# Side-chain replacements in a minibinder against a bacterial DUF2442 domain-containing protein

Target sequence: MNPCVKTVQVTDDYSLILQFTDGSRGVYDCKPLLDFGVFKELRDKPYFKRAAVEHGTVVWPHEQDICPDTLYLDSVKLENAT

Starting binder: SEERRRRIYRAAHTYDPEILREMIRDFSREELEEALEYMERRYRKKVEHFGRDDDAFFEQYERRLEIVREEIRQR

Predicted starting complex, target first:
Amino acid sequence: MNPCVKTVQVTDDYSLILQFTDGSRGVYDCKPLLDFGVFKELRDKPYFKRAAVEHGTVVWPHEQDICPDTLYLDSVKLENAT
Amino acid sequence: SEERRRRIYRAAHTYDPEILREMIRDFSREELEEALEYMERRYRKKVEHFGRDDDAFFEQYERRLEIVREEIRQR
Repeated sequence: MNPCVKTVQVTDDYSLILQFTDGSRGVYDCKPLLDFGVFKELRDKPYFKRAAVEHGTVVWPHEQDICPDTLYLDSVKLENAT
Repeated sequence: SEERRRRIYRAAHTYDPEILREMIRDFSREELEEALEYMERRYRKKVEHFGRDDDAFFEQYERRLEIVREEIRQR
């Protein structure tokens, strides 16, 4: 089972900076989601910044959520080589 | 337990129907019911806030609910 999300920070360009429970870090680009269903609300930057960790994944106040496996597998890893 | 709750929440946040079916195949009836209650609560909050229309997002969510409901009926 892939690691869950431990912390999230948001950026000004619709990205999430993630720390996972295995100690790894990644950046997930939310821009592809912004045209789909309930995720259209994330276009509002003050609202996007309300992202929080709940139950090992990222959620927003109106119940938008992202699958934790998607966050882990599709994020660009921040490694010690950077 | 913490592992039990993590399994339930992970399934409840899983979007792919085939992966969801695989995850819940080994759930007890109680685990399935807990997952469904959580998913239904989140669904109702979304409908209340956004309104339910013929949006593909809501159709996909409803399919996920039915997958869990079907599994409960088989128990």

Every structure here is predicted, and every binding outcome is scored from the modelled interface rather than measured.

## Mutant 1: H13→L, M23→R, Q60→Y

In the starting design, our first running best, binder H13 rests against target T57 and hydrogen-bonds to target D65. Binder M23 and Q60 graze target D69 and F36, respectively.

Predicted affinity decreases sharply, and no reliable complex emerges. Leucine cannot keep the hydrogen bond, which may contribute.

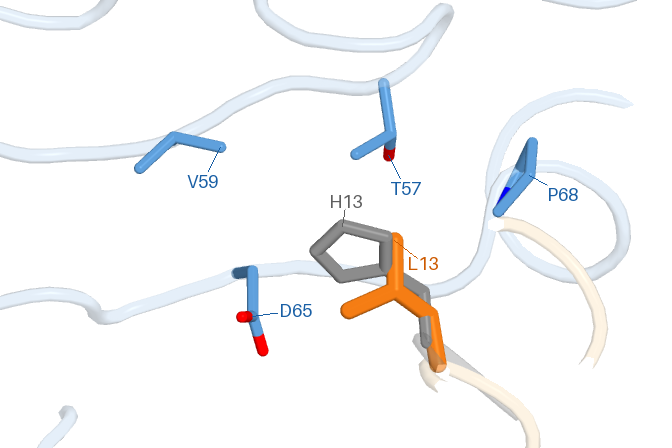
H13→L, with the old side chain gray, the new one orange and target T57, V59, D65 and P68 blue. Dashes in these pictures mark polar contacts in a single prediction; the text counts only contacts that most of the models share.

## Mutant 2: R42→Y, Q60→W

Binder R42 forms salt bridges with target E63 and D65, while binder Q60 is peripheral.

The mutant is far inferior by the score and cannot be placed with confidence. Removing a positive charge beside two carboxylates is a plausible cause.

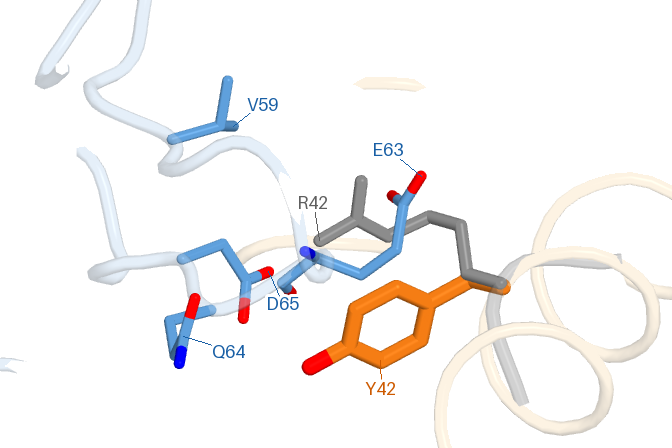
R42→Y, overlaid on the earlier pose, with target V59, E63, Q64 and D65.

## Mutant 3: A56→I

Binder A56 only brushes target F36.

This replacement is predicted to diminish binding. Isoleucine finds no lasting contact, and its β-branched shape may suit the helix less well than alanine.

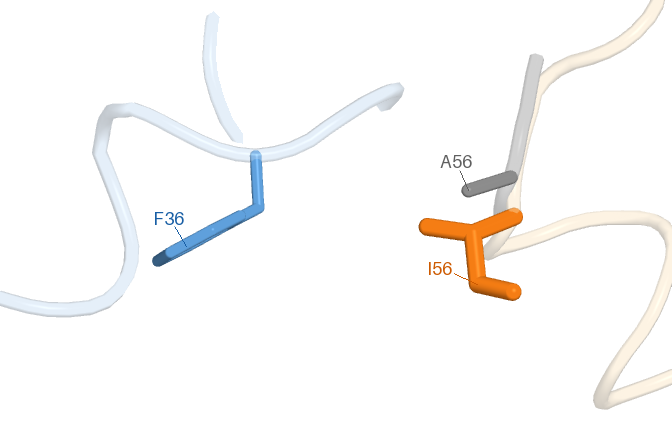
A56→I beside target F36.

## Mutant 4: Y9→R, Y38→L

Both binder tyrosines lie against target H55.

The pair comes out far behind in the prediction. Binder R9 still reaches the histidine, but L38 does not, suggesting that aromatic rings enclose it better.

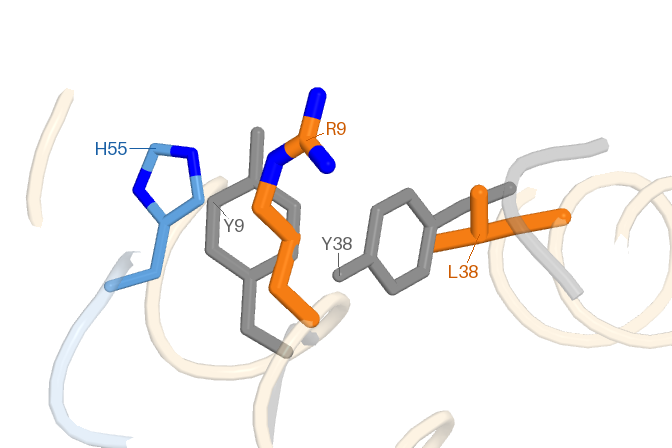
Y9→R and Y38→L around target H55.

## Mutant 5: Y9→G, K46→Y, F57→Y

Binder Y9 touches target H55, binder K46 hydrogen-bonds to the backbone of target E63, and binder F57 meets target F36, V38 and F39.

Predicted affinity decreases. Binder Y46 keeps the backbone bond and adds target V38, while binder Y57 trades target F39 for G37. Glycine loses the histidine contact and may also loosen the helix.

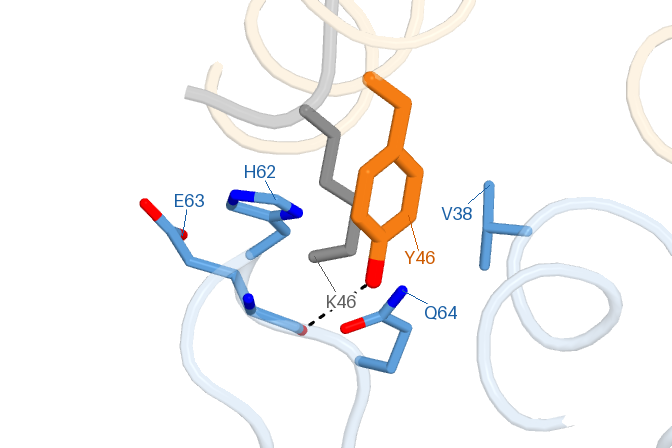
K46→Y with target V38, H62, E63 and Q64.

## Mutant 6: R5→K, Y9→K

Binder R5 has no persistent partner, whereas binder Y9 leans on target H55.

By the score, the mutant is inferior. Binder K9 touches and hydrogen-bonds to that histidine, but binder Y38 loses contact with it. The new bond may not compensate for the aromatic packing.

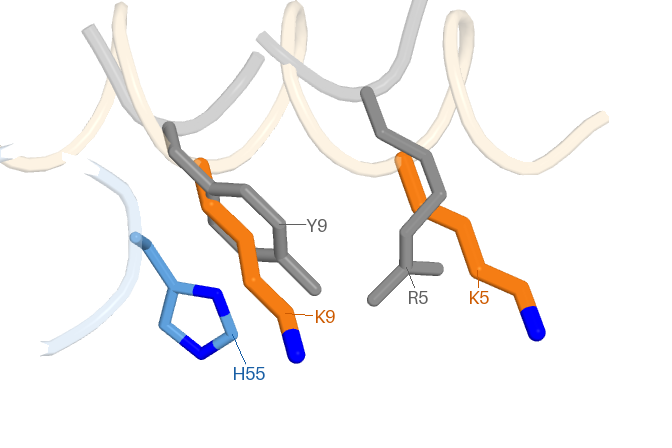
Y9→K and R5→K with target H55.

## Mutant 7: Y15→K, K46→N, H49→R

Binder Y15, K46 and H49 hydrogen-bond to target D65, E63 and H62, respectively.

Together the replacements are predicted to diminish binding greatly, leaving no trustworthy pose. Disturbing several partners of one target loop may be responsible.

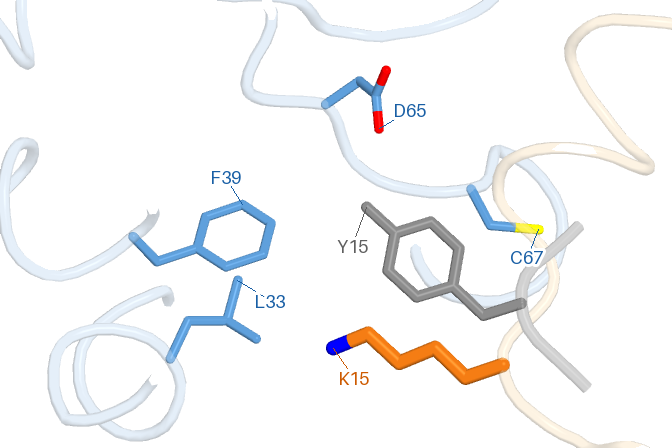
Y15→K with target L33, F39, D65 and C67.

## Mutant 8: R10→Q, M23→N

Binder R10 touches target M1, bonds to the backbone of target N2 and forms a salt bridge with target D69, which binder M23 skims.

Predicted affinity decreases steeply. Binder Q10 keeps the first two contacts and adds target C4, and binder N23 meets target M1. Neither engages target D69, the likely cost.

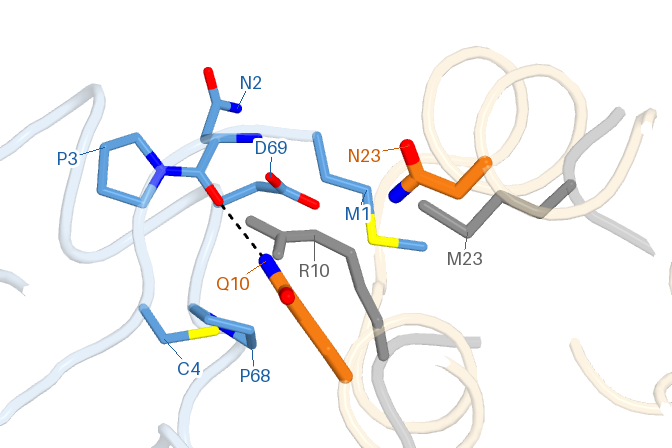
R10→Q and M23→N with target M1, N2, C4 and D69.

## Mutant 9: Y38→S, F58→L

Binder Y38 sits against target H55, and binder F58 against target V38.

This mutant falls far behind in the prediction, with its placement uncertain. The smaller side chains may weaken the interface or the binder's own helical packing.

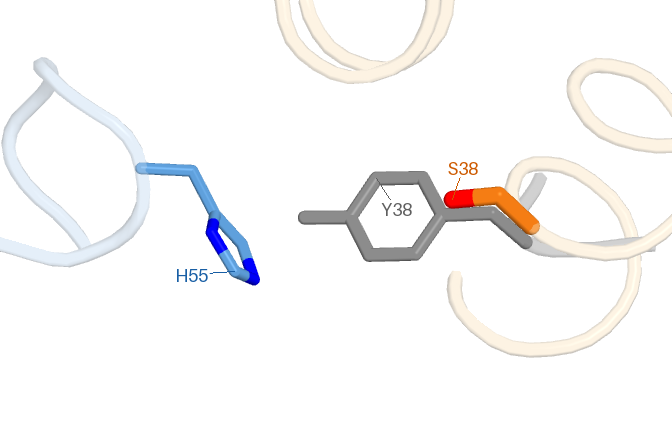
Y38→S, superimposed on the earlier pose, beside target H55.

## Mutant 10: F50→R, A56→K, F57→I

Binder F50 covers target V38, E41 and H62. Binder F57 covers target V38, F39 and F36, the last also grazed by binder A56.

The result is greatly inferior by the score, with no dependable docking. Probably this largely nonpolar patch is poorly served by fewer rings and more charge.

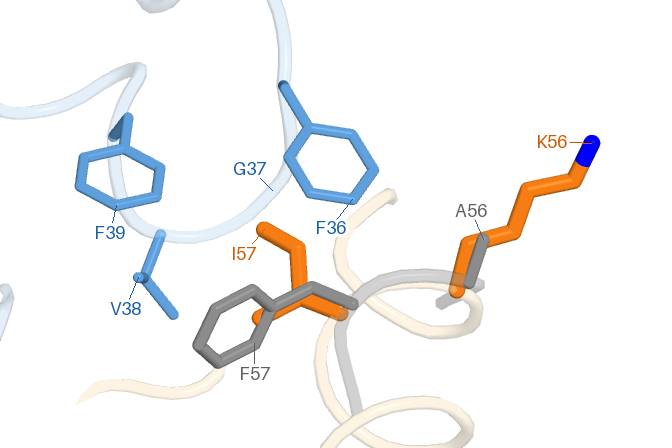
F57→I and A56→K, overlaid on the earlier pose, with target F36, G37, V38 and F39.

## Mutant 11: M23→Y

Binder M23 makes only glancing contact with target D69.

The replacement is predicted to boost binding and enters the running best. Binder Y23 lies against target M1 and D69, hydrogen-bonding to the latter, and binder H13 gains target P68. Tyrosine seems to supply both a packing surface and a hydroxyl that reaches the carboxylate.

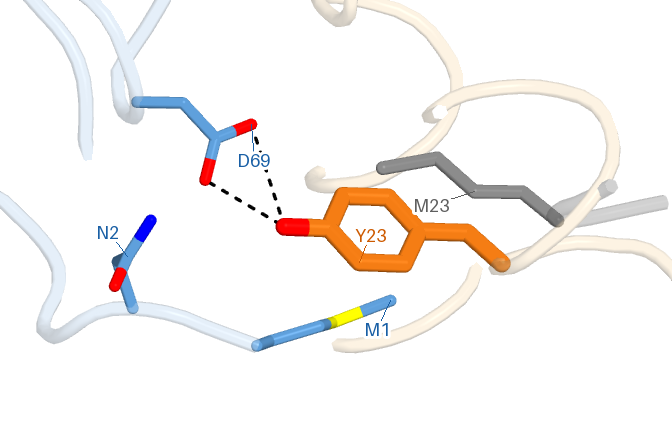
M23→Y with target M1, N2 and D69.

## Mutant 12: D55→A

Binder D55, in a loop, scarcely reaches target G37.

Against the new running best, predicted affinity decreases. Alanine makes no stable contact, and so small an interface change does not explain the loss.

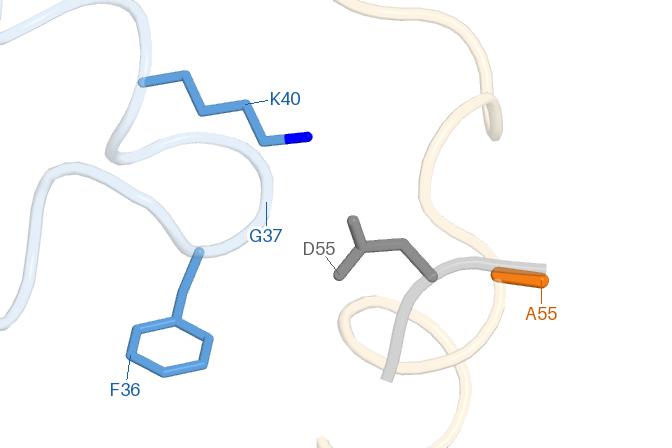
D55→A with target F36, G37 and K40.

## Mutant 13: Y23→M, A56→M

Binder Y23 engages target M1 and D69, while binder A56 brushes target F36.

The mutant comes out far behind in the prediction. Neither methionine holds a target contact, and binder H13 loses target P68. Undoing mutant 11 probably explains part of the drop.

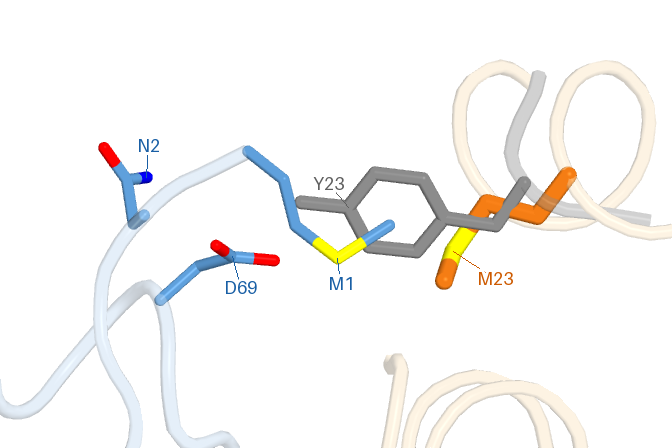
Y23→M with target M1, N2 and D69.

## Mutant 14: Y15→H, Q60→R

Binder loop residue Y15 touches target C67 and hydrogen-bonds to both the side chain and backbone of target D65. Binder Q60 skims target F36.

The pair is superior by the score, and both join Y23 in the running best. Binder H15 keeps only the side-chain bond but extends its packing to target I66, while binder R60 and A56 settle against target F36. Either gain could account for the result.

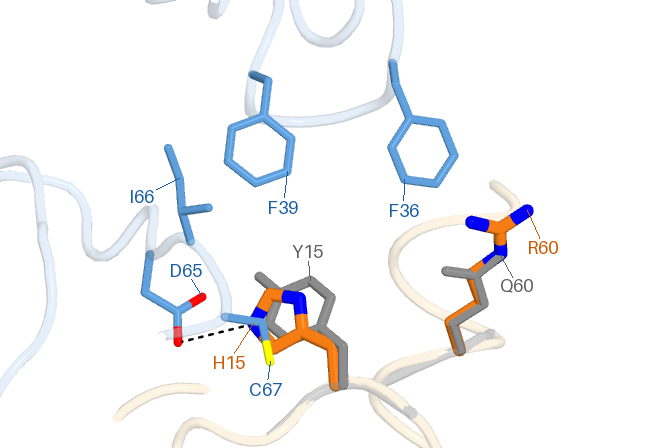
Y15→H and Q60→R with target F36, F39, D65, I66 and C67.

## Mutant 15: F50→V, D55→L

Binder F50 spans target V38, E41 and H62, and binder D55 lightly touches target G37.

Predicted affinity decreases greatly. Valine hardly reaches the target, and leucine finds no steady partner. Binder D54 gains contacts, but binder H49 loses its bond to target H62, and binder A56 and F57 leave target F36. Valine is probably too small for this site.

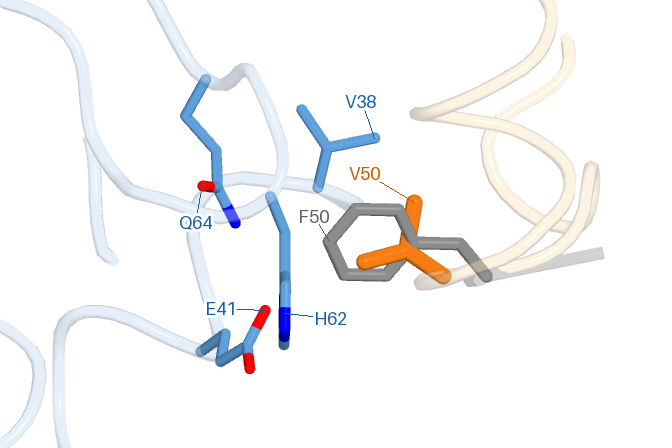
F50→V with target V38, E41, H62 and Q64.

## Mutant 16: K46→I, R60→E

Binder K46 lies along target E63 and bonds to its backbone, while binder R60 rests on target F36.

These replacements are predicted to diminish binding. Isoleucine keeps the packing without the bond, and glutamate only grazes the ring. Contacts with target M1, I66 and P68 also drop away elsewhere, suggesting a subtly shifted fit.

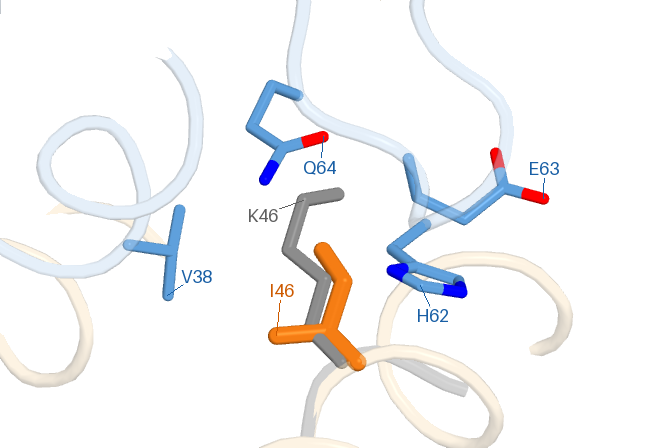
K46→I with target V38, H62, E63 and Q64.

## Mutant 17: R10→Y, K46→L, F57→Y

Binder R10 now touches target M1, C4 and P68, besides bonding to target N2 and D69. Binder K46 engages target E63, and binder F57 covers target F36, V38 and F39.

Predicted affinity increases greatly, and all three are carried into the running best. Binder Y10 contacts all five of arginine's partners, keeping the backbone bond and exchanging the salt bridge to target D69 for a hydrogen bond. Binder L46 retains only packing on target E63. Binder Y57 gains a hydrogen bond to target D65, although packing on target F36 is lost.

The two new hydroxyls plausibly help, but no replacement is isolated. F57→Y also appears in mutant 5 without that bond, so its effect may depend on context.

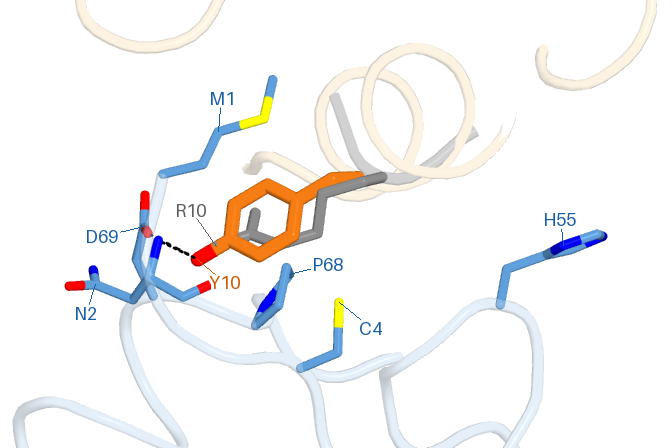
R10→Y with target M1, N2, C4, H55, P68 and D69.

## Mutant 18: Y10→F, T14→I, R64→Y

Binder Y10 hydrogen-bonds to target N2 and D69. Binder T14 skims target C67, P68 and D69, and binder R64 grazes target D65.

The mutant is far inferior by the score. Phenylalanine still packs against the target but loses both bonds, and the other new side chains make little or no contact. The missing hydroxyl is a likely cause, though it is not tested alone.

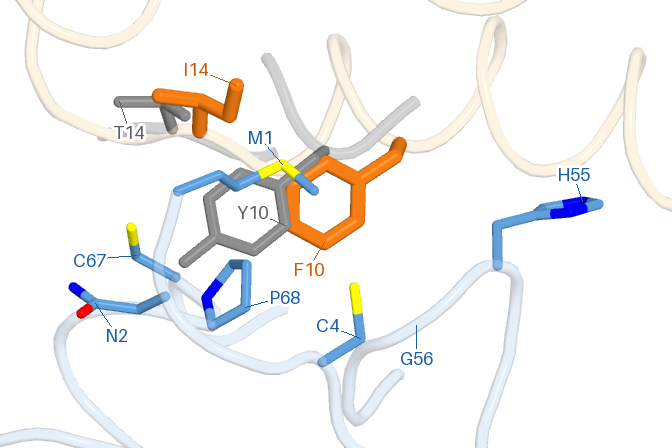
Y10→F and T14→I with target M1, N2, C4, G56, C67 and P68.

## What this target wants from a binder

The overall best is mutant 17, which carries R10→Y, Y15→H, M23→Y, K46→L, F57→Y and Q60→R. It comes out far ahead of the start in the prediction, with a confidently modelled interface.

Final binder: SEERRRRIYYAAHTHDPEILREYIRDFSREELEEALEYMERRYRKLVEHFGRDDDAYFERYERRLEIVREEIRQR

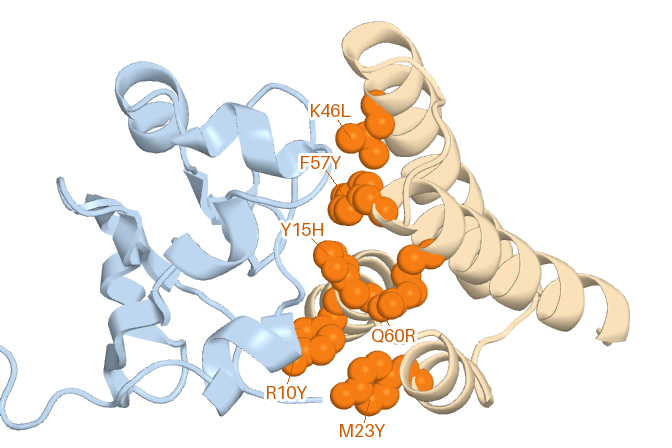
The final complex, with the target pale blue, the binder pale orange and side chains that differ from the start as orange spheres.

The predictions favor rings that both pack and hydrogen-bond. Tyrosines at binder positions 10 and 23 engage the target's N-terminus and D69, although only position 23 shows a gain in isolation. Binder H13, H15 and Y57 supply hydrogen bonds to target D65, while positive charges at binder positions 42 and 45 complement the acidic loop carrying target E63.

They also favor keeping large aromatics: binder Y9 and Y38 against target H55, and binder F50, Y57 and F58 around target V38, with binder H49 bonding to target E41 and H62. Binder position 46 accommodates leucine, at least in the final combination.

The models disfavor combinations that shrink those aromatics or leave the target's acidic residues with fewer partners. Even the binder's rim needs care, since A56→I and D55→A each decrease predicted affinity despite minimal target contact.